Mutational analysis of an antibody Fv directed at a PASTA domain-containing protein

The surface covered by the binder, on a PASTA domain-containing protein from Bacillota, comprised the N-terminal loop of the sequence shown, the end of a helix, and a strand with the loop that followed it. The binder was an antibody Fv. All structures were modelled, and every effect on binding described here came from a computed assessment of the interface rather than from an experiment.

Target sequence: MISVLGFELKKAVDMLEKCGFTVNCVEYSSRKGVKGNEKRVIRQSFINEDQSRIELVYSLFKTDVDYKAD

Starting Fv: VH: EVQLVESGGGLVQPGGSLRLSCEASEIPISRQVLNWVRQAPGKGLEWVSIILGKNFTLYADSVKGRFTISRDNSKNTMYLQMNSLRAEDTAVYYCARQGLKPVIAFWGQGTLVTVSS VL: QSVLTQPPSVSAAPGQKVTISCSGSSSELGFAEFSWYQQLPGTAPKLLIYDNDERPSGIPDRFSGSKSGTSATLGITGLQTGDEADYYCGTDVGPFEGTVFGGGTKLTVL

Predicted starting complex, target first:
């Protein structure tokens, strides 16, 4: 399987569309306490039996700059 | 109950060619994510190739330039064209299909390829 | 380039419990979803666990899976002689890599 888990959402969509898939994107709604700028794919599945349509679930992540990790 | 049936295995000399077939039943394969996975005698599983989407293909480094995956939708059959065969290509070759999740879910029974002089 | 490391063999008596580890070497596996395959002697592999901990229909609940970081674990309770098989973990690492399989673990039921 081609995996885009953990990828930035726009890049993931571009890669999958170049392979000929139709891509649907859904935000994960259960986030707690932290809002980031970066959308990253956390789940990937086919919507239909002919495997022409992919759903990507993404969440918002802070970048390394946002966290000021030391 | 989808079935995958491999055929075309056999004995071939090094440097030779062989084409494997995988016929699918009950589901059109035109957009299905389909894999070849091989297993050398007494060894583990090794991914070989994938075809997906509108015939996007990938290959393991060990077979790039020698093997070609394809499909013929009118025959509902996937192929693996194997050229420049080597002794290390000796294995049972499985065709396999992904389900709705990105995981290899359905396996054929395999076809044996033996590369030997 | 990612490698999944499994012990070459494990063994236990009927009725006992075993675990089989699958250790990933790449930090990219933090997002990965692991699968497990059972291969009975002389047969094709069969999907046993997907999405780290989900069982396909027909797989009994004495088979379980889990993930911690970049590593996965298969658990088997109530061992039966029919569980004697090779077990493989697998995962997809990225968009230009296929499935990576672990080296396999032979389970012996003594």
């Amino acid at each position: 399987m081609i995996s885009v888990l953990g990828f930035e959402l726009k890049k993931a969509v571009d890669m999958l569309e170049k392979c000929g898939f139709t891509v649907n994107c859904v935000e994960y709604s259960s986030r707690k306490g932290v809002k980031g700028n970066e959308k990253r794919v956390i789940r990937q599945s086919f919507i239909n039996e002919d495997q022409s349509r992919i759903e990507l679930v993404y969440s918002l992540f802070k970048t390394d700059v946002d966290y000021k990790a030391d | 109950e989808v079935q995958l049936v491999e055929s075309g295995g056999g004995l071939v000399q090094p440097g030779g060619s062989l084409r494997l077939s995988c016929e699918a039943s009950e589901i059109p394969i035109s957009r299905q994510v389909l894999n070849w996975v091989r297993q050398a005698p007494g060894k583990g599983l090794e991914w070989v190739s994938i075809i997906l989407g509108k015939n996007f293909t990938l290959y393991a480094d060990s077979v790039k330039g020698r093997f070609t995956i394809s499909r013929d939708n009118s025959k509902n059959t996937m192929y693996l064209q194997m050229n420049s065969l080597r002794a290390e290509d000796t294995a049972v070759y499985y065709c396999a299909r992904q389900g709705l999740k990105p995981v290899i879910a359905f396996w054929g029974q395999g076809t044996l390829v033996t590369v030997s002089s | 380039q990612s490698v999944l490391t499994q012990p070459p063999s494990v063994s236990a008596a009927p009725g006992q419990k075993v675990t089989i580890s699958c250790s990933g070497s790449s930090s990219e596996l933090g997002f990965a979803e692991f699968s497990w395959y059972q291969q009975l002697p002389g047969t094709a592999p069969k999907l046993l666990i997907y999405d780290n901990d989900e069982r396909p229909s027909g797989i009994p609940d004495r088979f379980s899976g889990s993930k911690s970081g970049t590593s996965a674990t298969l658990g088997i309770t109530g061992l039966q002689t029919g569980d004697e098989a090779d077990y493989y973990c697998g995962t997809d690492v990225g968009p230009f890599e296929g499935t990576v399989f672990g080296g396999g673990t032979k389970l012996t039921v003594l």

Heavy- and light-chain residues carry the prefixes H: and L:, and target residues have none. Numbering is sequential along each chain and follows no antibody scheme. Each round began from the working design, the best one up to that point, and was compared with it.

(1) The first round combined H:F56V, H:G99S, L:E33V and L:D92W. H:F56 had rested against I2 and C19, and L:E33 against L5, while hydrogen bonds joined the H:G99 backbone to Q51 and L:D92 to the backbone of M1. Predicted affinity decreased sharply, and the starting Fv remained the working design. The variant could not be placed reliably on the target, and the loss could not be assigned to any one mutation.

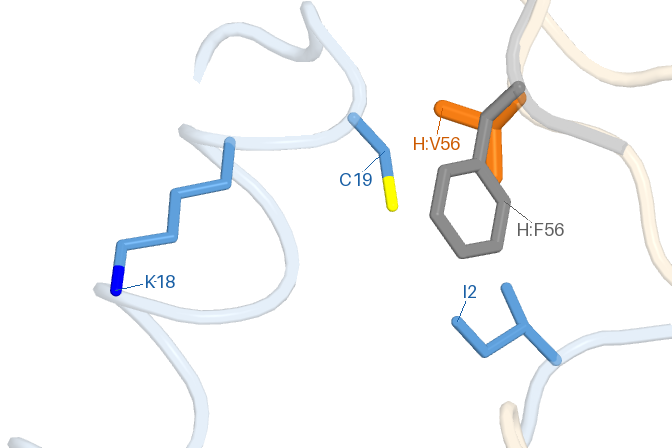
H:F56V near I2, K18 and C19, overlaid on the earlier design's pose, with the old side chain gray, the new one orange and target residues blue. In every panel, a dashed line is a polar contact in that particular model; the text counts only contacts that most of the models share.

(2) H:V33D, H:I50F, H:L100I and L:P95I were introduced together. H:V33 and H:L100 had both contacted F46 and made backbone hydrogen bonds to Q51 and F46, respectively; H:I50 had touched M1, and L:P95 had met F7 and M15. The set was predicted to weaken binding greatly and was dropped. No dependable binding mode emerged. A carboxylate beside the F46 ring may have been costly, but it was not tested separately.

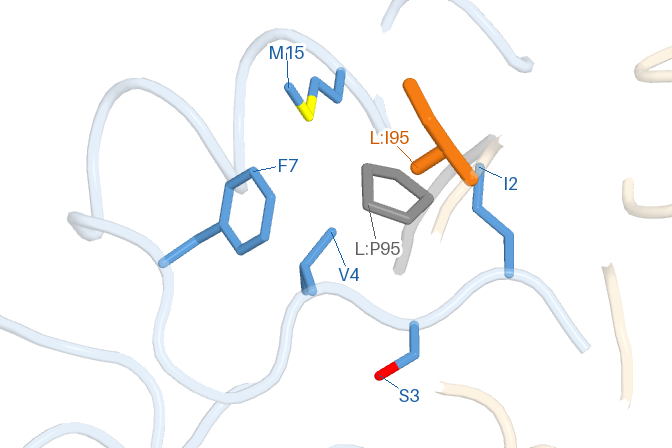
L:P95I, overlaid on the earlier design's pose, with I2, S3, V4, F7 and M15.

(3) H:K54F replaced a CDR-H2 lysine that lay against G20 and shared a main-chain hydrogen bond with C19 at the helix end. Predicted affinity decreased, so the lysine stayed. Phenylalanine still reached G20, but the bond to C19 disappeared, as did the H:R31 bond to G20 and the H:L52 contact with C19. The ring probably disturbed how the loops sat around the helix end.

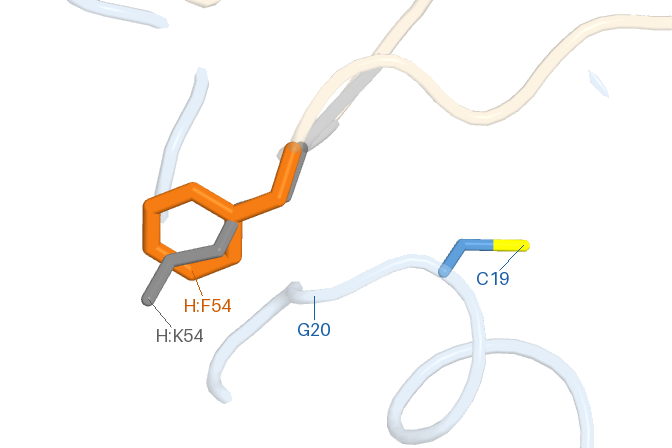
H:K54F beside C19 and G20.

(4) H:G99S was tested alone, at the CDR-H3 glycine whose backbone hydrogen-bonded to Q51. It was predicted to weaken binding and was not kept. Serine only grazed Q51, while H:Q32 lost its bond to E49 and H:L52 its contact with C19. Even a small side chain here appeared to unsettle the neighboring loops.

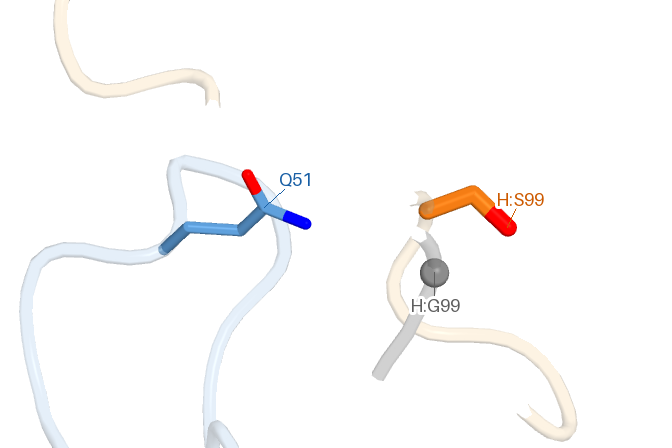
H:G99S beside Q51.

(5) H:G99F placed an aromatic ring at the same Q51-bonded position. Predicted affinity decreased steeply, and glycine was retained. The model gave no trustworthy arrangement of the complex, consistent with a site that had little room for a side chain.

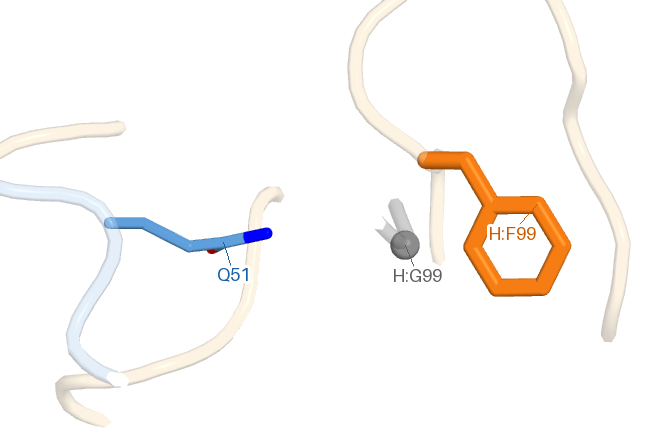
H:G99F beside Q51.

(6) H:G99T exchanged that glycine next to Q51 for a small, polar, β-branched residue. The mutation was predicted to weaken binding severely and was rejected, with the Fv's placement left uncertain. Taken together, the three substitutions suggested that the loop needed either the compactness of glycine or its backbone freedom, with serine the least disruptive replacement.

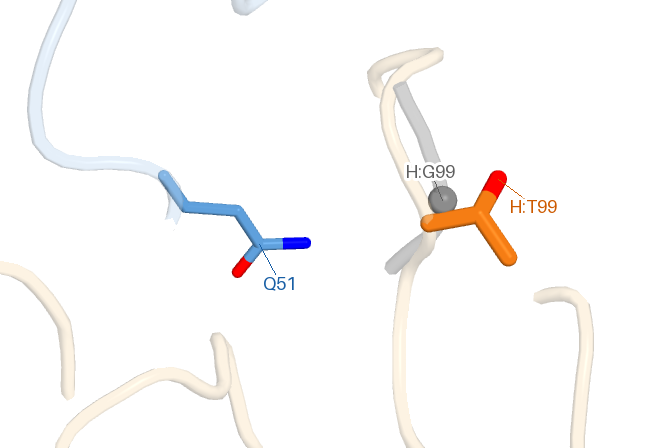
H:G99T beside Q51.

(7) This round joined H:Q32L, H:L52F, H:G53A and L:G94F. H:Q32 had bonded to the E49 backbone and touched Q51, and H:L52 had nestled among I2, C19 and F21. H:G53 had skimmed C19 and F21, and L:G94 had skimmed I2 and S3. A large decrease in predicted affinity ruled the set out. No reliable complex was obtained; crowding from three enlarged residues and removal of the glutamine amide were both plausible causes.

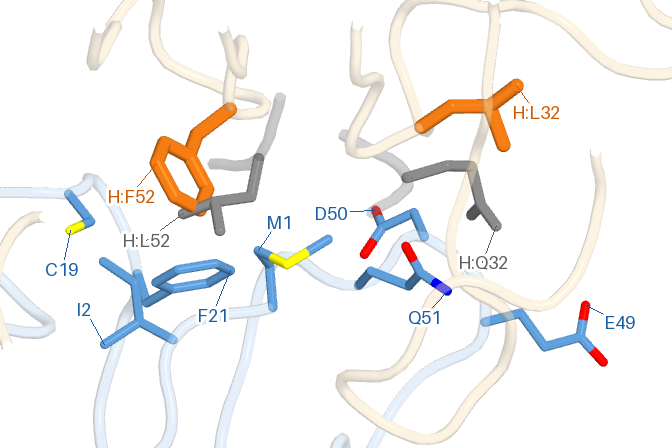
H:L52F and H:Q32L with M1, I2, C19, F21, E49, D50 and Q51.

(8) L:F96Y added a hydroxyl to a CDR-L3 ring that had made only marginal contact with the helix residue M15. Predicted affinity increased, and the variant became the working design. Tyrosine settled against M15, and nearby L:G94 gained a main-chain hydrogen bond with S3. The benefit probably came from closer seating of the loop, since no bond from the hydroxyl to the target was seen.

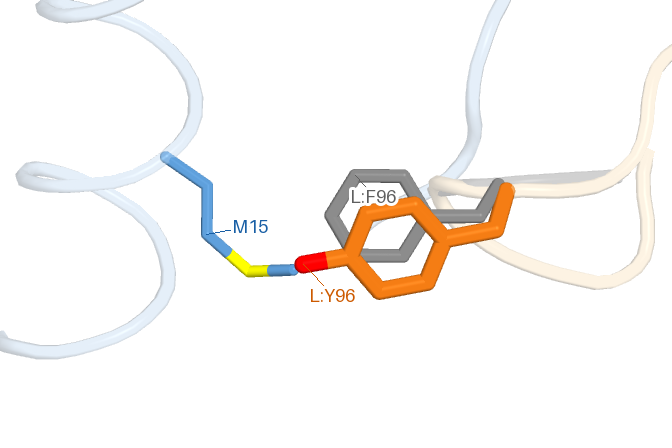
L:F96Y beside M15.

(9) H:F56Y made the same chemical change in CDR-H2, where the phenylalanine leaned on C19. It was predicted to strengthen binding and was carried forward. Tyrosine kept the C19 contact and added no other, so the contacts did not explain the gain.

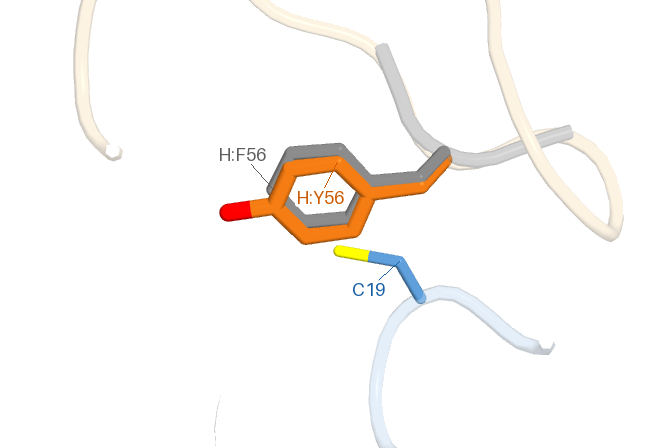
H:F56Y beside C19.

(10) L:F31L substituted leucine for a CDR-L1 ring that spanned the target's L5, G6 and F61. Predicted affinity decreased, leaving the working design unchanged. Leucine reached only L5, and H:P102 lost contact with F46. The smaller side chain apparently covered too little of this patch.

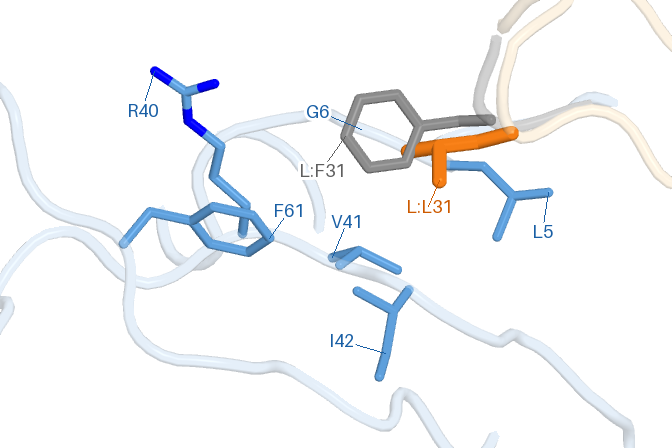
L:F31L with target residues L5, G6, R40, V41, I42 and F61.

(11) L:V93P altered a CDR-L3 residue that had no persistent contact with the target. Predicted affinity was essentially unchanged, and the mutation was not adopted in this round. Proline likewise stayed clear of the target, and the loop seemed to tolerate its restricted backbone.

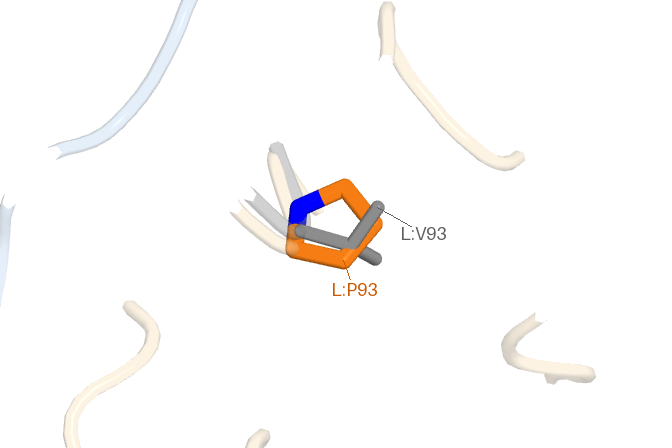
L:V93P, with no target residue near enough to be drawn.

(12) L:E97A trimmed a CDR-L3 glutamate that only brushed I2. The change was predicted to weaken binding and was discarded. Alanine brushed I2 in the same way, but H:P102 lost its contacts with S45 and F46. The glutamate may therefore have acted indirectly, by helping to position neighboring loops.

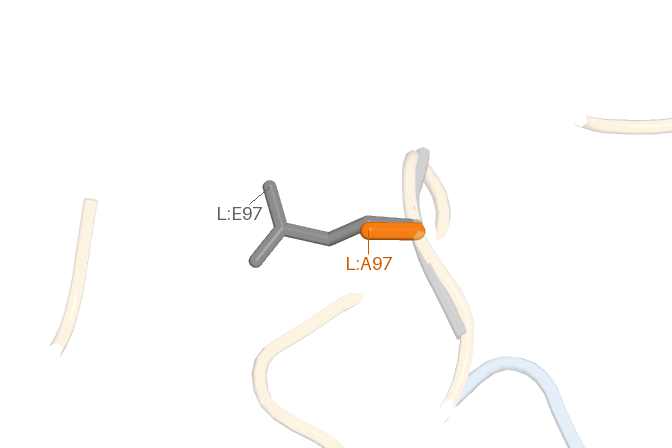
L:E97A, with no target residue near enough to be drawn.

(13) H:V33T and L:E33F were combined with the previously tested L:F31L and L:V93P. H:V33 had touched M1 and F46 and bonded to Q51 through its backbone. L:E33 had met the target's L5, L:F31 had covered L5, G6 and F61, and L:V93 had lacked a stable partner. Predicted affinity increased, and all four mutations entered the working design. H:T33 kept F46 and the Q51 bond but gave up M1. L:F33 lay against both L5 and R43, whereas L:L31 again reached only L5. L:P93 lightly touched S3, with which L:P95 gained a fuller contact. The new ring, suited to leucine and the aliphatic stem of arginine, may have offset the ring removed from L:31, although no single mutation could be credited.

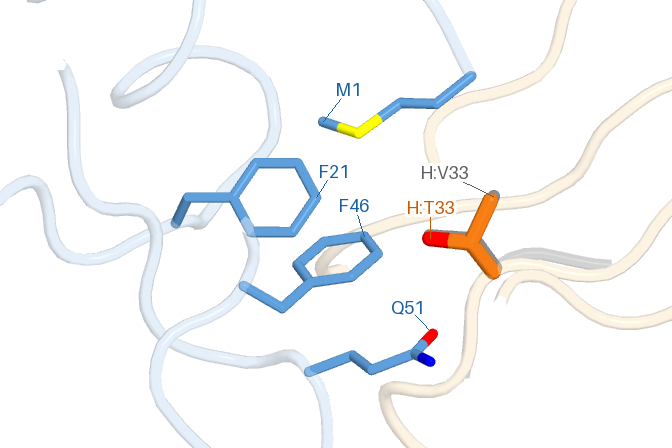
H:V33T with M1, F21, F46 and Q51.

(14) H:P102S replaced a CDR-H3 proline that contacted M1 and the strand residues Q44, S45 and F46. Predicted affinity stayed about level, and proline was retained. Serine kept only M1, and the H:L100 side chain lost its contact with F46, but H:K101 was also no longer close to the positively charged R43. Relief of that repulsion might have balanced the lost packing.

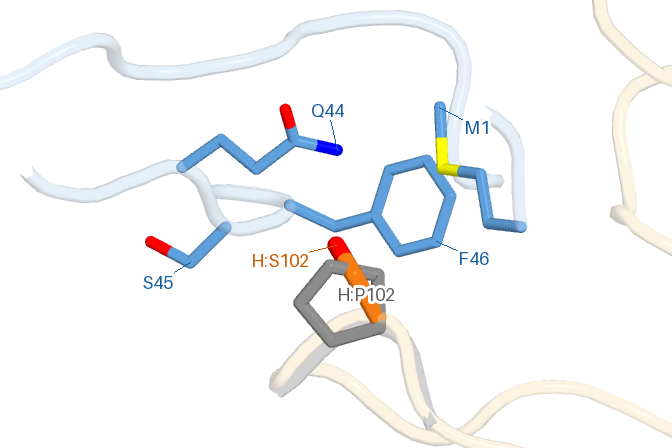
H:P102S with M1, Q44, S45 and F46.

(15) H:Q32K, H:G53M, L:P95D and L:E97I were made at once. H:Q32 had bonded to the backbones of E49 and D50 and touched Q51, and L:P95 had sat against S3, F7 and M15. H:G53 had made glancing contact with C19 and F21, as had L:E97 with I2. The combination was predicted to weaken binding drastically and was set aside. With no credible model of the complex, the cause remained open, though a charge near F7 and M15 or added bulk at H:53 could have contributed.

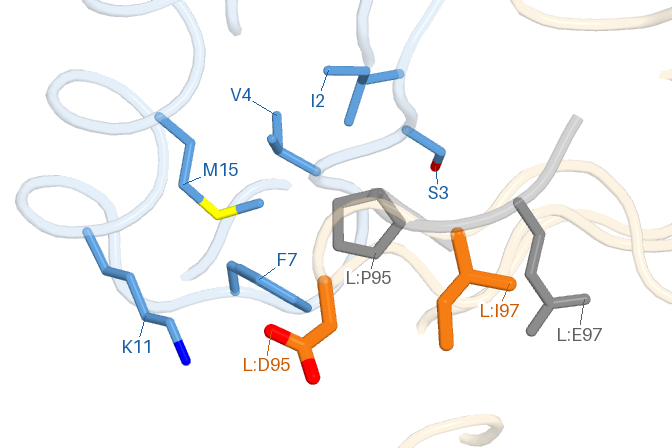
L:P95D and L:E97I with I2, S3, V4, F7, K11 and M15.

(16) This round comprised H:L52F, H:Y56G, H:P102K and L:D92Q. H:L52 had contacted I2, C19 and F21, H:Y56 had contacted C19, and H:P102 had lain along M1 and Q44 to F46. L:D92 had touched M1 and bonded to its backbone. Predicted affinity decreased greatly, and none of the four was kept. The Fv shifted on the target. H:F52 retained the leucine's partners and L:Q92 the hydrogen bond, but H:G56 and H:K102 made no lasting contact. H:I50 also parted from M1 and H:Q98 from F46, and the main-chain bond between H:L100 and F46 broke. Losing support at both the helix and the strand probably loosened the interface.

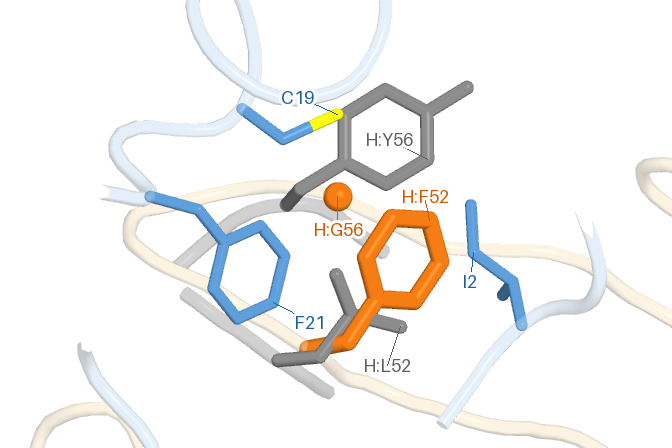
H:L52F and H:Y56G with I2, C19 and F21.

(17) H:Q98Y changed a CDR-H3 glutamine that touched M1 and F46 and bonded to Q51 through its backbone. Tyrosine was predicted to weaken binding and was not adopted. It kept F46 and the Q51 bond, and H:G99 gained a backbone bond to Q51, but the M1 contact was lost, as was that between H:P102 and F46. The rigid ring seemed to fit this space less well than the flexible glutamine.

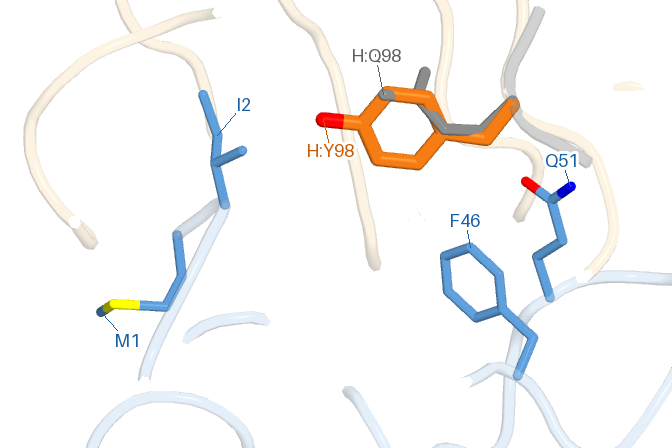
H:Q98Y with M1, I2, F46 and Q51.

The best design overall was that of round 13, carrying H:V33T, H:F56Y, L:F31L, L:E33F, L:V93P and L:F96Y. Its predicted affinity was far higher than that of the starting Fv, and its interface was modelled with confidence.

Final Fv: VH: EVQLVESGGGLVQPGGSLRLSCEASEIPISRQTLNWVRQAPGKGLEWVSIILGKNYTLYADSVKGRFTISRDNSKNTMYLQMNSLRAEDTAVYYCARQGLKPVIAFWGQGTLVTVSS VL: QSVLTQPPSVSAAPGQKVTISCSGSSSELGLAFFSWYQQLPGTAPKLLIYDNDERPSGIPDRFSGSKSGTSATLGITGLQTGDEADYYCGTDPGPYEGTVFGGGTKLTVL

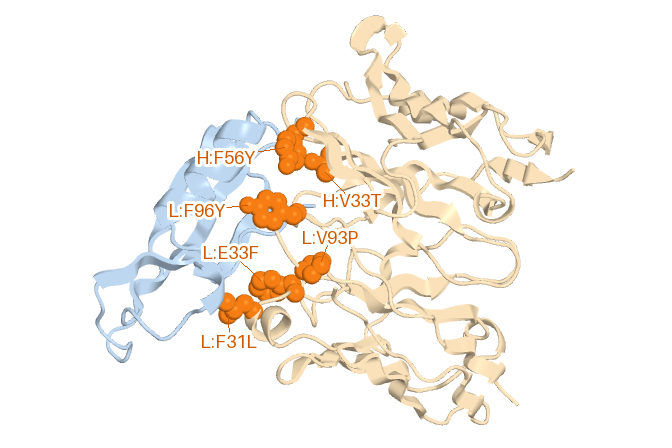
The final complex, with the target pale blue, the binder pale orange and side chains that differ from the start shown as orange spheres.

The predictions favored a binder that covered the target's nonpolar side chains while hydrogen-bonding to its exposed backbone. Aliphatic H:I50, H:L52 and H:L58 together covered M1, I2, C19 and F21, and uncharged H:T33, H:Q98, H:L100 and H:P102 surrounded F46. H:R31, H:Q32, H:K54, H:L100, L:D92 and L:G94 supplied the bonds to the target's backbone, and L:D51 formed a salt bridge with R43. Against the helix, tyrosine was preferred to phenylalanine at both H:56 and L:96, the only gains traced to single mutations. An aromatic residue in CDR-L1 beside the target's L5 also appeared useful, since leucine at L:31 was accepted only in a set that brought phenylalanine to L:33.

The predictions disfavored every replacement tried for H:G99, as well as phenylalanine at H:54, tyrosine at H:98 and alanine at L:97, whereas proline at L:93 and serine at H:102 were tolerated. Acidic residues facing F46 or the F7 and M15 patch, larger residues at H:52 and H:53, and removal of the ring at H:56 occurred only within strongly unfavorable combinations, so the case for avoiding each was suggestive rather than direct.